Designing an antibody against a Fusobacterium XRE regulator

The target is an XRE family transcriptional regulator from Fusobacterium, or possibly one domain of it. The site spans its N-terminal tail and helices near both ends of the chain.

Target sequence: MKIGIQEYLENLFSSVDEIVDKKGVPIESFAKVGGLNVGTLKNKRFLWKQGQLPRKSTLLKIERAINFFTQN

Starting antibody Fv: VH: EVQLVESGGGLVQPGGSLRLSCAASGFVFNLYTIHWVRQAPGKGLEWVAGIQVPKGDTYYADSVKGRFTISADTSKNTAYLQMNSLRAEDTAVYYCARSDYYDNLALAYWGQGTLVTVSS VL: DIQMTQSPSSLSASVGDRVTITCRASQFDPKLEVAWYQQKPGKAPKLLIYGTSNLESGVPSRFSGSGSGTDFTLTISSLQPEDFATYYCQQTEDYPLTFGQGTKVEIK

Computed backbone of the complex, before any changes:
């Protein structure tokens, strides 16, 4: 079975929530590291968590930020 | 950027055991499925096992079921293949691979492989 | 389990030739998708095509894939010197993700 887009988004944004909400990394810092537009992240994060699909390039930028803040 | 590095191959006698490691970097490990694919000398590719890292679901080829166990340690970004009751026909280069993306199971990223030789 | 049978097992071709490799599934499945890989001696396989017909990033446009159900095809429209290799199909819909036995493309 493929992981599927909804499971991928849930896992992706669970990682974002851990970094931004629980560890307290400012969302501006998260966006900067990933190369994301801060306004876009702030405005769309909720919609993406509800299942609105970001572009693949946006997903890769989010992954880049997650990877940065979860290394060692 | 995406890297998969296999290790743990070597020479082992029939009936023996060996554990392979796949160290992953350059991507968020807990979002993907990791696979093992083997290739016997001069032969074709054989898919061996897969693990969906987020939930830990595992899948095996019939040829290895009951003998091999795939696992993952998210704290180390590493997948493992525990190989028990090894047979001569398990001799192969073992590749670690990752699916391209969430929307397909094609294997877009591969390591360089580690050789396992099962011989008396 | 779905078995994948490639044909031919090997072929000889000249630079510039159109090359067609086929892959047949042992069971009909309208959702079945196939990936195609290129492998050169001593190297890991390289993904060429995923989802039956989608070209992987960085792969030359002379490679194309098609098919559905049980019959799938990789085509190289004009063979280049760097295309002499072994090619594998793989069904990518259901576990186990079985490979075809391979097709060796050799210089004539």

All structures and binding changes here are computed, with nothing measured at the bench. H: and L: mark the antibody's heavy and light chains, target residues have no prefix, and numbering is sequential along each chain. Each variant is compared with the parent sequence, the best design so far.

Q: H:Gly26 grazes Asn67, and H:Thr33 grazes Ile3. Would a variant changing H:glycine 26 to lysine and H:threonine 33 to tryptophan be preferred over the parent sequence?

A: No, neither is predicted to bind better, so the parent stays. H:Lys26 only brushes Asn67 and H:Trp33 only brushes Met1, suggesting that the extra bulk finds little to hold.

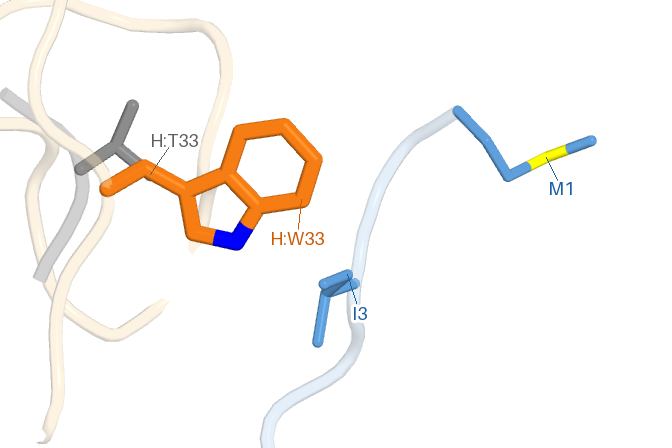
H:threonine 33 to tryptophan near Met1 and Ile3, with the old side chain gray, the new one orange and target residues blue. In every panel, a dashed line is a polar contact in that particular model; the text follows the consensus of the predictions, so the two can differ.

Q: At the same lightly touching positions, how do H:glycine 26 to serine and H:threonine 33 to leucine rate for affinity: positive, negative or null?

A: Negative, by prediction. No reliable pose emerges to explain why, and size alone seems unlikely, since larger residues are tolerated here.

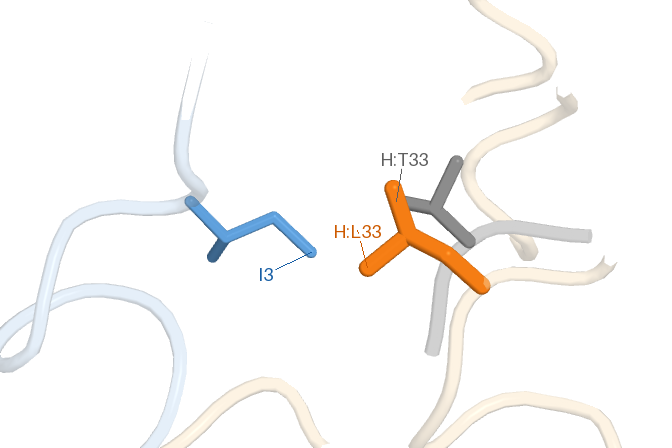
H:threonine 33 to leucine, near Ile3.

Q: H:Pro54 rests on Asn11, and L:Tyr95 on Met1. Does changing H:proline 54 to lysine and L:tyrosine 95 to histidine make the binder less sticky?

A: No, it is predicted to become far stickier, and both replacements carry forward. H:Lys54 still meets Asn11, L:His95 adds a hydrogen bond to the Met1 backbone, and H:Lys55 forms a salt bridge with Glu7. Removing proline may let the loop settle closer to that acid, though neither replacement is tested alone.

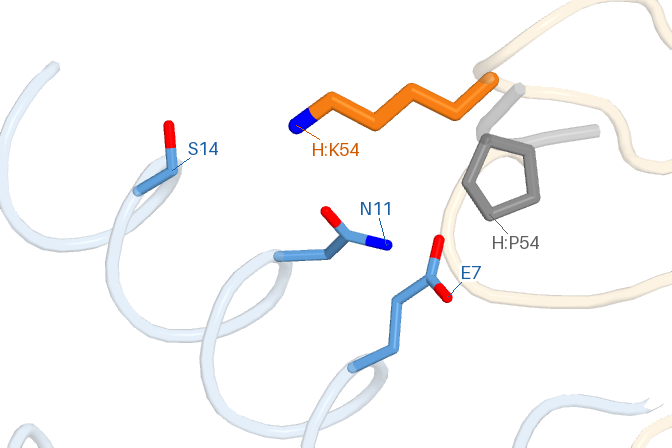
H:proline 54 to lysine, with Glu7, Asn11 and Ser14.

Q: H:Gln52 hydrogen bonds to the Met1 backbone. H:Tyr101 lies against Ile5, Tyr8, Lys56 and Leu59, with a backbone hydrogen bond to Ile5. Suppose we change H:glutamine 52 to isoleucine and H:tyrosine 101 to aspartate. Is binding predicted to drop?

A: Yes, it is predicted to drop sharply. H:Ile52 touches Met1 without the hydrogen bond, and H:Asp101 keeps only Lys56, through a salt bridge. Other polar links to Met1 and Lys2 disappear. A charge pair probably cannot repay the loss of a broadly buried ring.

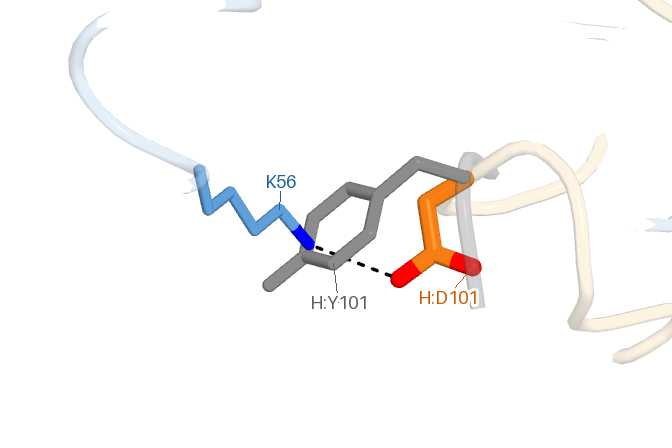
H:tyrosine 101 to aspartate beside Lys56, with the old binder laid onto the new pose.

Q: H:Asn30 has no lasting target contact, while L:His95 touches Met1 and bonds to its backbone. Would changing H:asparagine 30 to lysine and L:histidine 95 to tyrosine be preferred?

A: Yes, this variant is predicted to bind better and becomes the parent sequence. H:Lys30 finds no steady partner, the restored L:Tyr95 rests on Met1, and H:Lys54 gains a hydrogen bond to Asn11. That bond may help, but contacts at the replaced positions do not explain the gain.

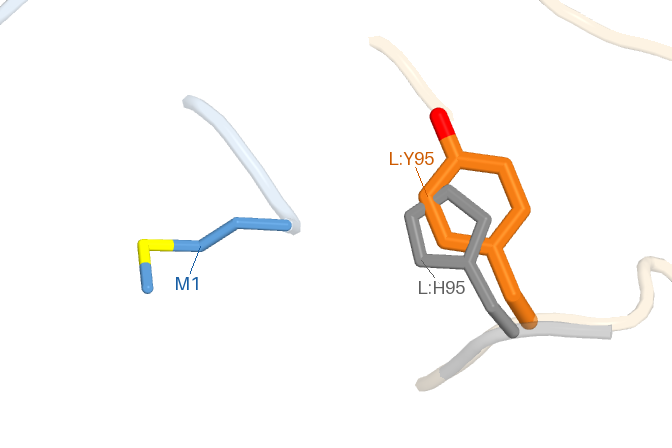
L:histidine 95 to tyrosine, beside Met1.

Q: H:Tyr32 touches Tyr8 and hydrogen bonds to Glu63, and H:Leu105 leans on Lys2. How do H:tyrosine 32 to phenylalanine and H:leucine 105 to phenylalanine rate for affinity?

A: Strongly negative, as modelled. H:Phe32 touches both neighbours but lacks the hydroxyl that bonds to Glu63. H:Phe105 reaches Met1 as well as Lys2, while L:Tyr95 loses Met1. The missing bond or crowding at the tail could be responsible.

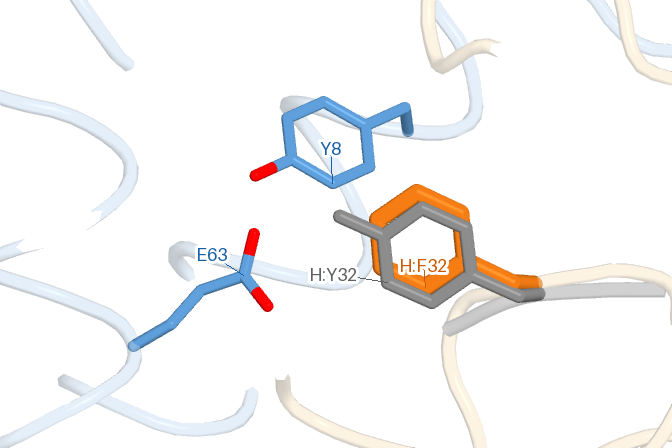
H:tyrosine 32 to phenylalanine, with Tyr8 and Glu63.

Q: H:Tyr101 covers Ile5, Tyr8, Lys56 and Leu59. H:Asn104 sits against Lys2 and Ile3 and hydrogen bonds to the backbone of Met1 and Ile3. With H:tyrosine 101 to aspartate and H:asparagine 104 to leucine, is the binder less sticky?

A: Yes, it is predicted to be far less sticky. The pose is uncertain, but losing both a broad ring and an amide that grips backbone plausibly removes important anchors.

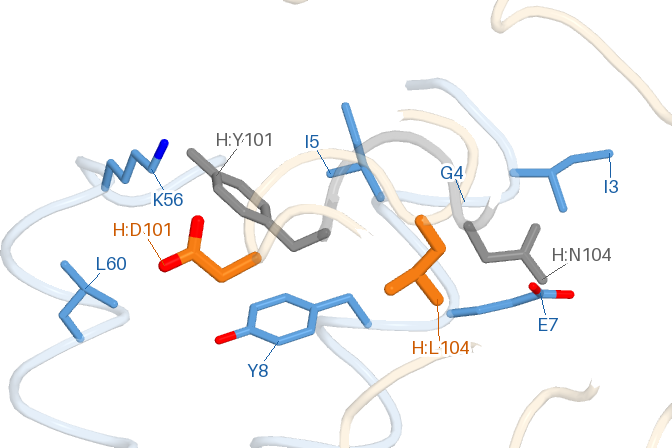
H:tyrosine 101 to aspartate and H:asparagine 104 to leucine, with target residues including Ile3, Ile5, Tyr8 and Lys56.

Q: H:Leu31 nestles among Tyr8, Asn11, Leu12 and Glu63, while H:Asn104 holds the tail. Assume we change H:leucine 31 to glycine and H:asparagine 104 to tyrosine. Does predicted binding fall?

A: Yes, it is expected to fall steeply, and no dependable pose remains. Glycine presumably leaves the helical patch uncovered, and tyrosine cannot reproduce asparagine's compact hydrogen bonding.

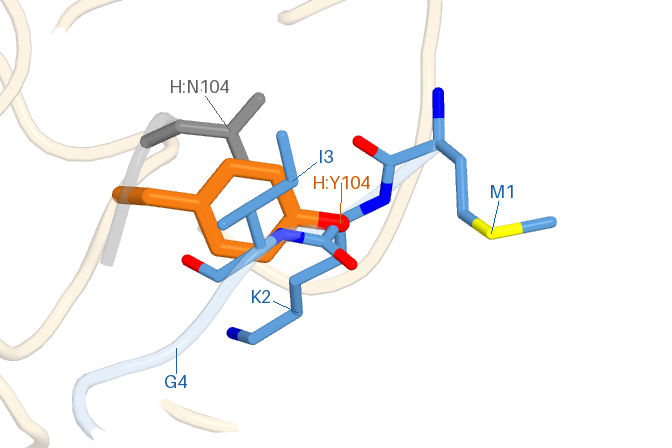
H:asparagine 104 to tyrosine beside Met1 through Gly4, with the variant laid onto the parent's pose.

Q: H:Leu31 occupies that same patch, and H:Tyr102 contacts Ile5 and Leu53. Would changing H:leucine 31 to phenylalanine and H:tyrosine 102 to leucine be preferred?

A: Yes, predicted binding improves, and both replacements join the parent sequence. H:Phe31 keeps Asn11, Leu12 and Glu63 and trades Tyr8 for Ile66, while H:Leu102 keeps Ile5. The ring may span the helices better, although its share of the gain is unknown.

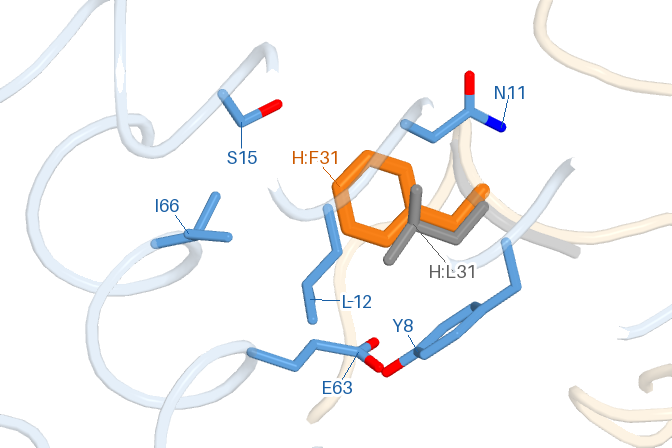
H:leucine 31 to phenylalanine, among Tyr8, Asn11, Leu12, Ser15, Glu63 and Ile66.

Q: H:Gly26 skims Asn67. H:Val28 contacts Glu63, Ile66 and Asn67, and its backbone bonds to Glu63. How do H:glycine 26 to tyrosine and H:valine 28 to alanine rate for affinity?

A: Strongly negative in the prediction, with no trustworthy pose. Alanine may be too short to cover the helix, and tyrosine might also disturb the loop.

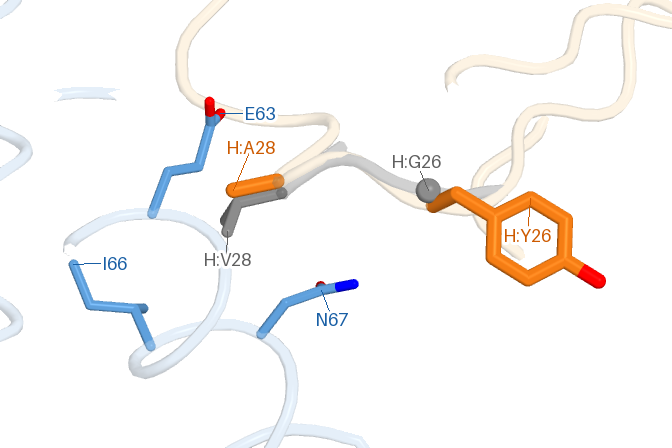
H:valine 28 to alanine and H:glycine 26 to tyrosine, with Glu63, Ile66 and Asn67.

Q: H:Leu105 lies along Lys2, and L:Tyr95 against Met1. Do H:leucine 105 to aspartate and L:tyrosine 95 to methionine make the binder less sticky?

A: Yes, much less sticky, as computed. L:Met95 retains Met1, but H:Asp105 hardly reaches the tail. The salt bridge from H:Asp103 to Lys2 disappears, as do hydrogen bonds from H:Tyr59 and H:Asn104 to Met1. Lysine has a long hydrocarbon stem, and leucine may steady the tail by supporting it.

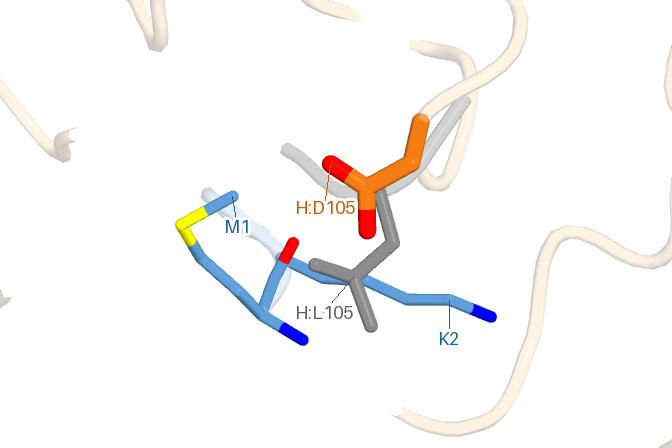
H:leucine 105 to aspartate, with Met1 and Lys2.

Q: H:Phe31 touches Asn11, Leu12, Glu63 and Ile66, and H:Asn104 bonds to the tail's backbone. Given H:phenylalanine 31 to leucine and H:asparagine 104 to tyrosine, is binding predicted to drop?

A: Yes, the predicted drop is large, and the pose is unresolved. Since earlier parents accommodate H:Leu31, losing H:Asn104 is the likelier main cause, though it is not isolated.

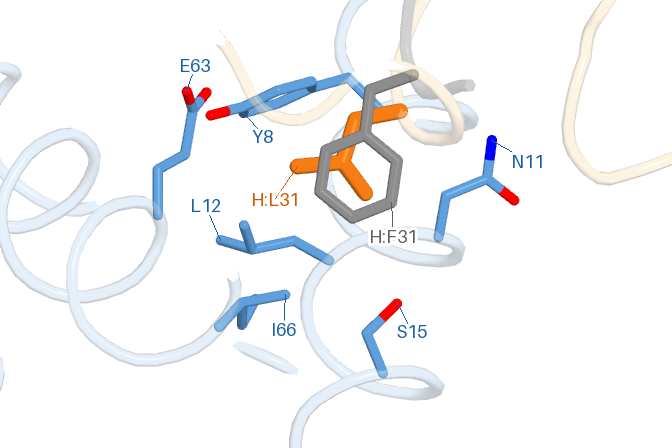
H:phenylalanine 31 to leucine, among Tyr8, Asn11, Leu12, Ser15, Glu63 and Ile66.

Q: H:Gly26 brushes Asn67, and H:Leu105 supports Lys2. Would changing H:glycine 26 to leucine and H:leucine 105 to asparagine be preferred?

A: No, the parent sequence is predicted to bind far better. H:Leu26 still only brushes Asn67, and H:Asn105 scarcely meets Lys2. A new salt bridge from L:Glu93 to Lys2 does not rescue the variant, again hinting that nonpolar contact with this lysine matters.

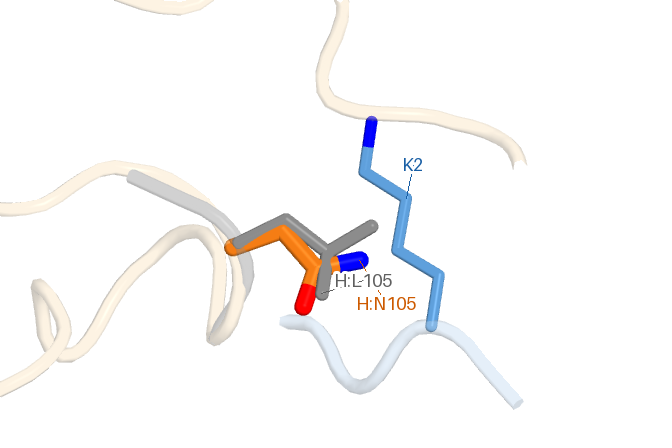
H:leucine 105 to asparagine, beside Lys2.

Q: H:Gln52 now touches Ile3 and hydrogen bonds to Glu7, while H:Asp103 pairs with Lys2. How do H:glutamine 52 to methionine and H:aspartate 103 to leucine rate for affinity?

A: Strongly negative, by prediction. There is no reliable pose to inspect, but both replacements roughly preserve size while removing polar groups, suggesting that shape alone is insufficient.

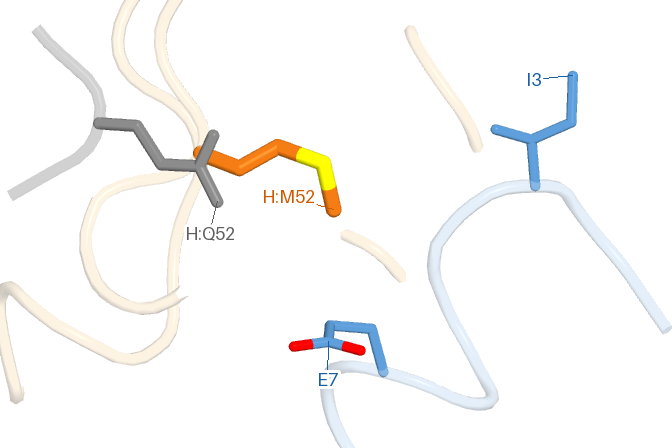
H:glutamine 52 to methionine, with Ile3 and Glu7.

Q: H:Phe31 spans the patch around Leu12 and Ile66, and H:Asp103 forms its salt bridge with Lys2. Assume we change H:phenylalanine 31 to methionine and H:aspartate 103 to serine. Does predicted binding fall?

A: Yes, it is predicted to fall. The pose shifts, with H:Met31 gaining a backbone hydrogen bond to Asn11 but losing Glu63, and H:Ser103 finding no steady partner. New bonds to Glu7 apparently cannot offset the lost salt bridge and the loosening at H:Val28 and H:Lys54.

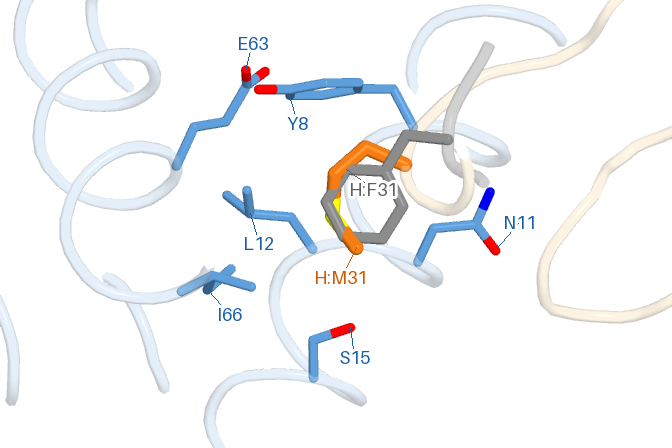
H:phenylalanine 31 to methionine, among Tyr8, Asn11, Leu12, Ser15, Glu63 and Ile66.

The best design carries H:Lys30, H:Phe31, H:Lys54 and H:Leu102, with the original light chain. It is predicted to bind far better than the start, and its interface is modelled with confidence.

Final sequence: VH: EVQLVESGGGLVQPGGSLRLSCAASGFVFKFYTIHWVRQAPGKGLEWVAGIQVKKGDTYYADSVKGRFTISADTSKNTAYLQMNSLRAEDTAVYYCARSDYLDNLALAYWGQGTLVTVSS VL: DIQMTQSPSSLSASVGDRVTITCRASQFDPKLEVAWYQQKPGKAPKLLIYGTSNLESGVPSRFSGSGSGTDFTLTISSLQPEDFATYYCQQTEDYPLTFGQGTKVEIK

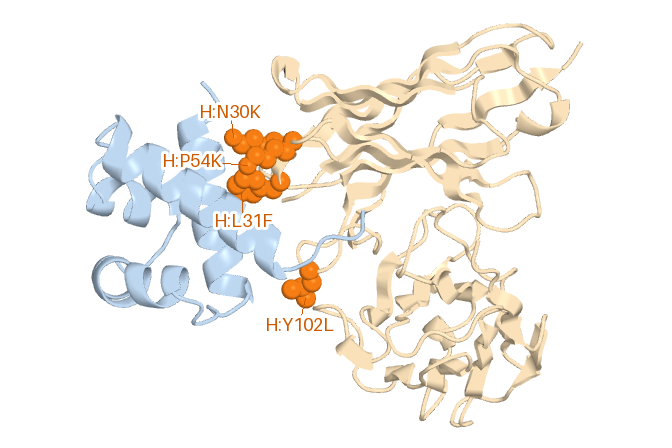
The final complex, with the target pale blue, the binder pale orange and side chains that differ from the start as orange spheres.

The predictions favor a binder that holds the tail and helices together. At the tail, that means an amide at H:104 for the exposed backbone, an acid at H:103 for the charge of Lys2, and leucine at H:105 alongside it, with H:Tyr59 and L:Tyr95 at Met1. On the helices, they favor nonpolar cover from H:Val28, H:Phe31, H:Tyr101 and H:Leu102, edged by hydrogen bonds from H:Tyr32 to Glu63, H:Gln52 to Glu7 and H:Lys54 to Asn11.

Because replacements come in pairs, these individual preferences remain inferences. The predictions argue against shrinking H:28 or H:31, stripping polar groups from H:32, H:52 or H:103, replacing H:Asn104 with a bulkier residue, or putting aspartate at H:101 or H:105 merely because a target lysine is nearby.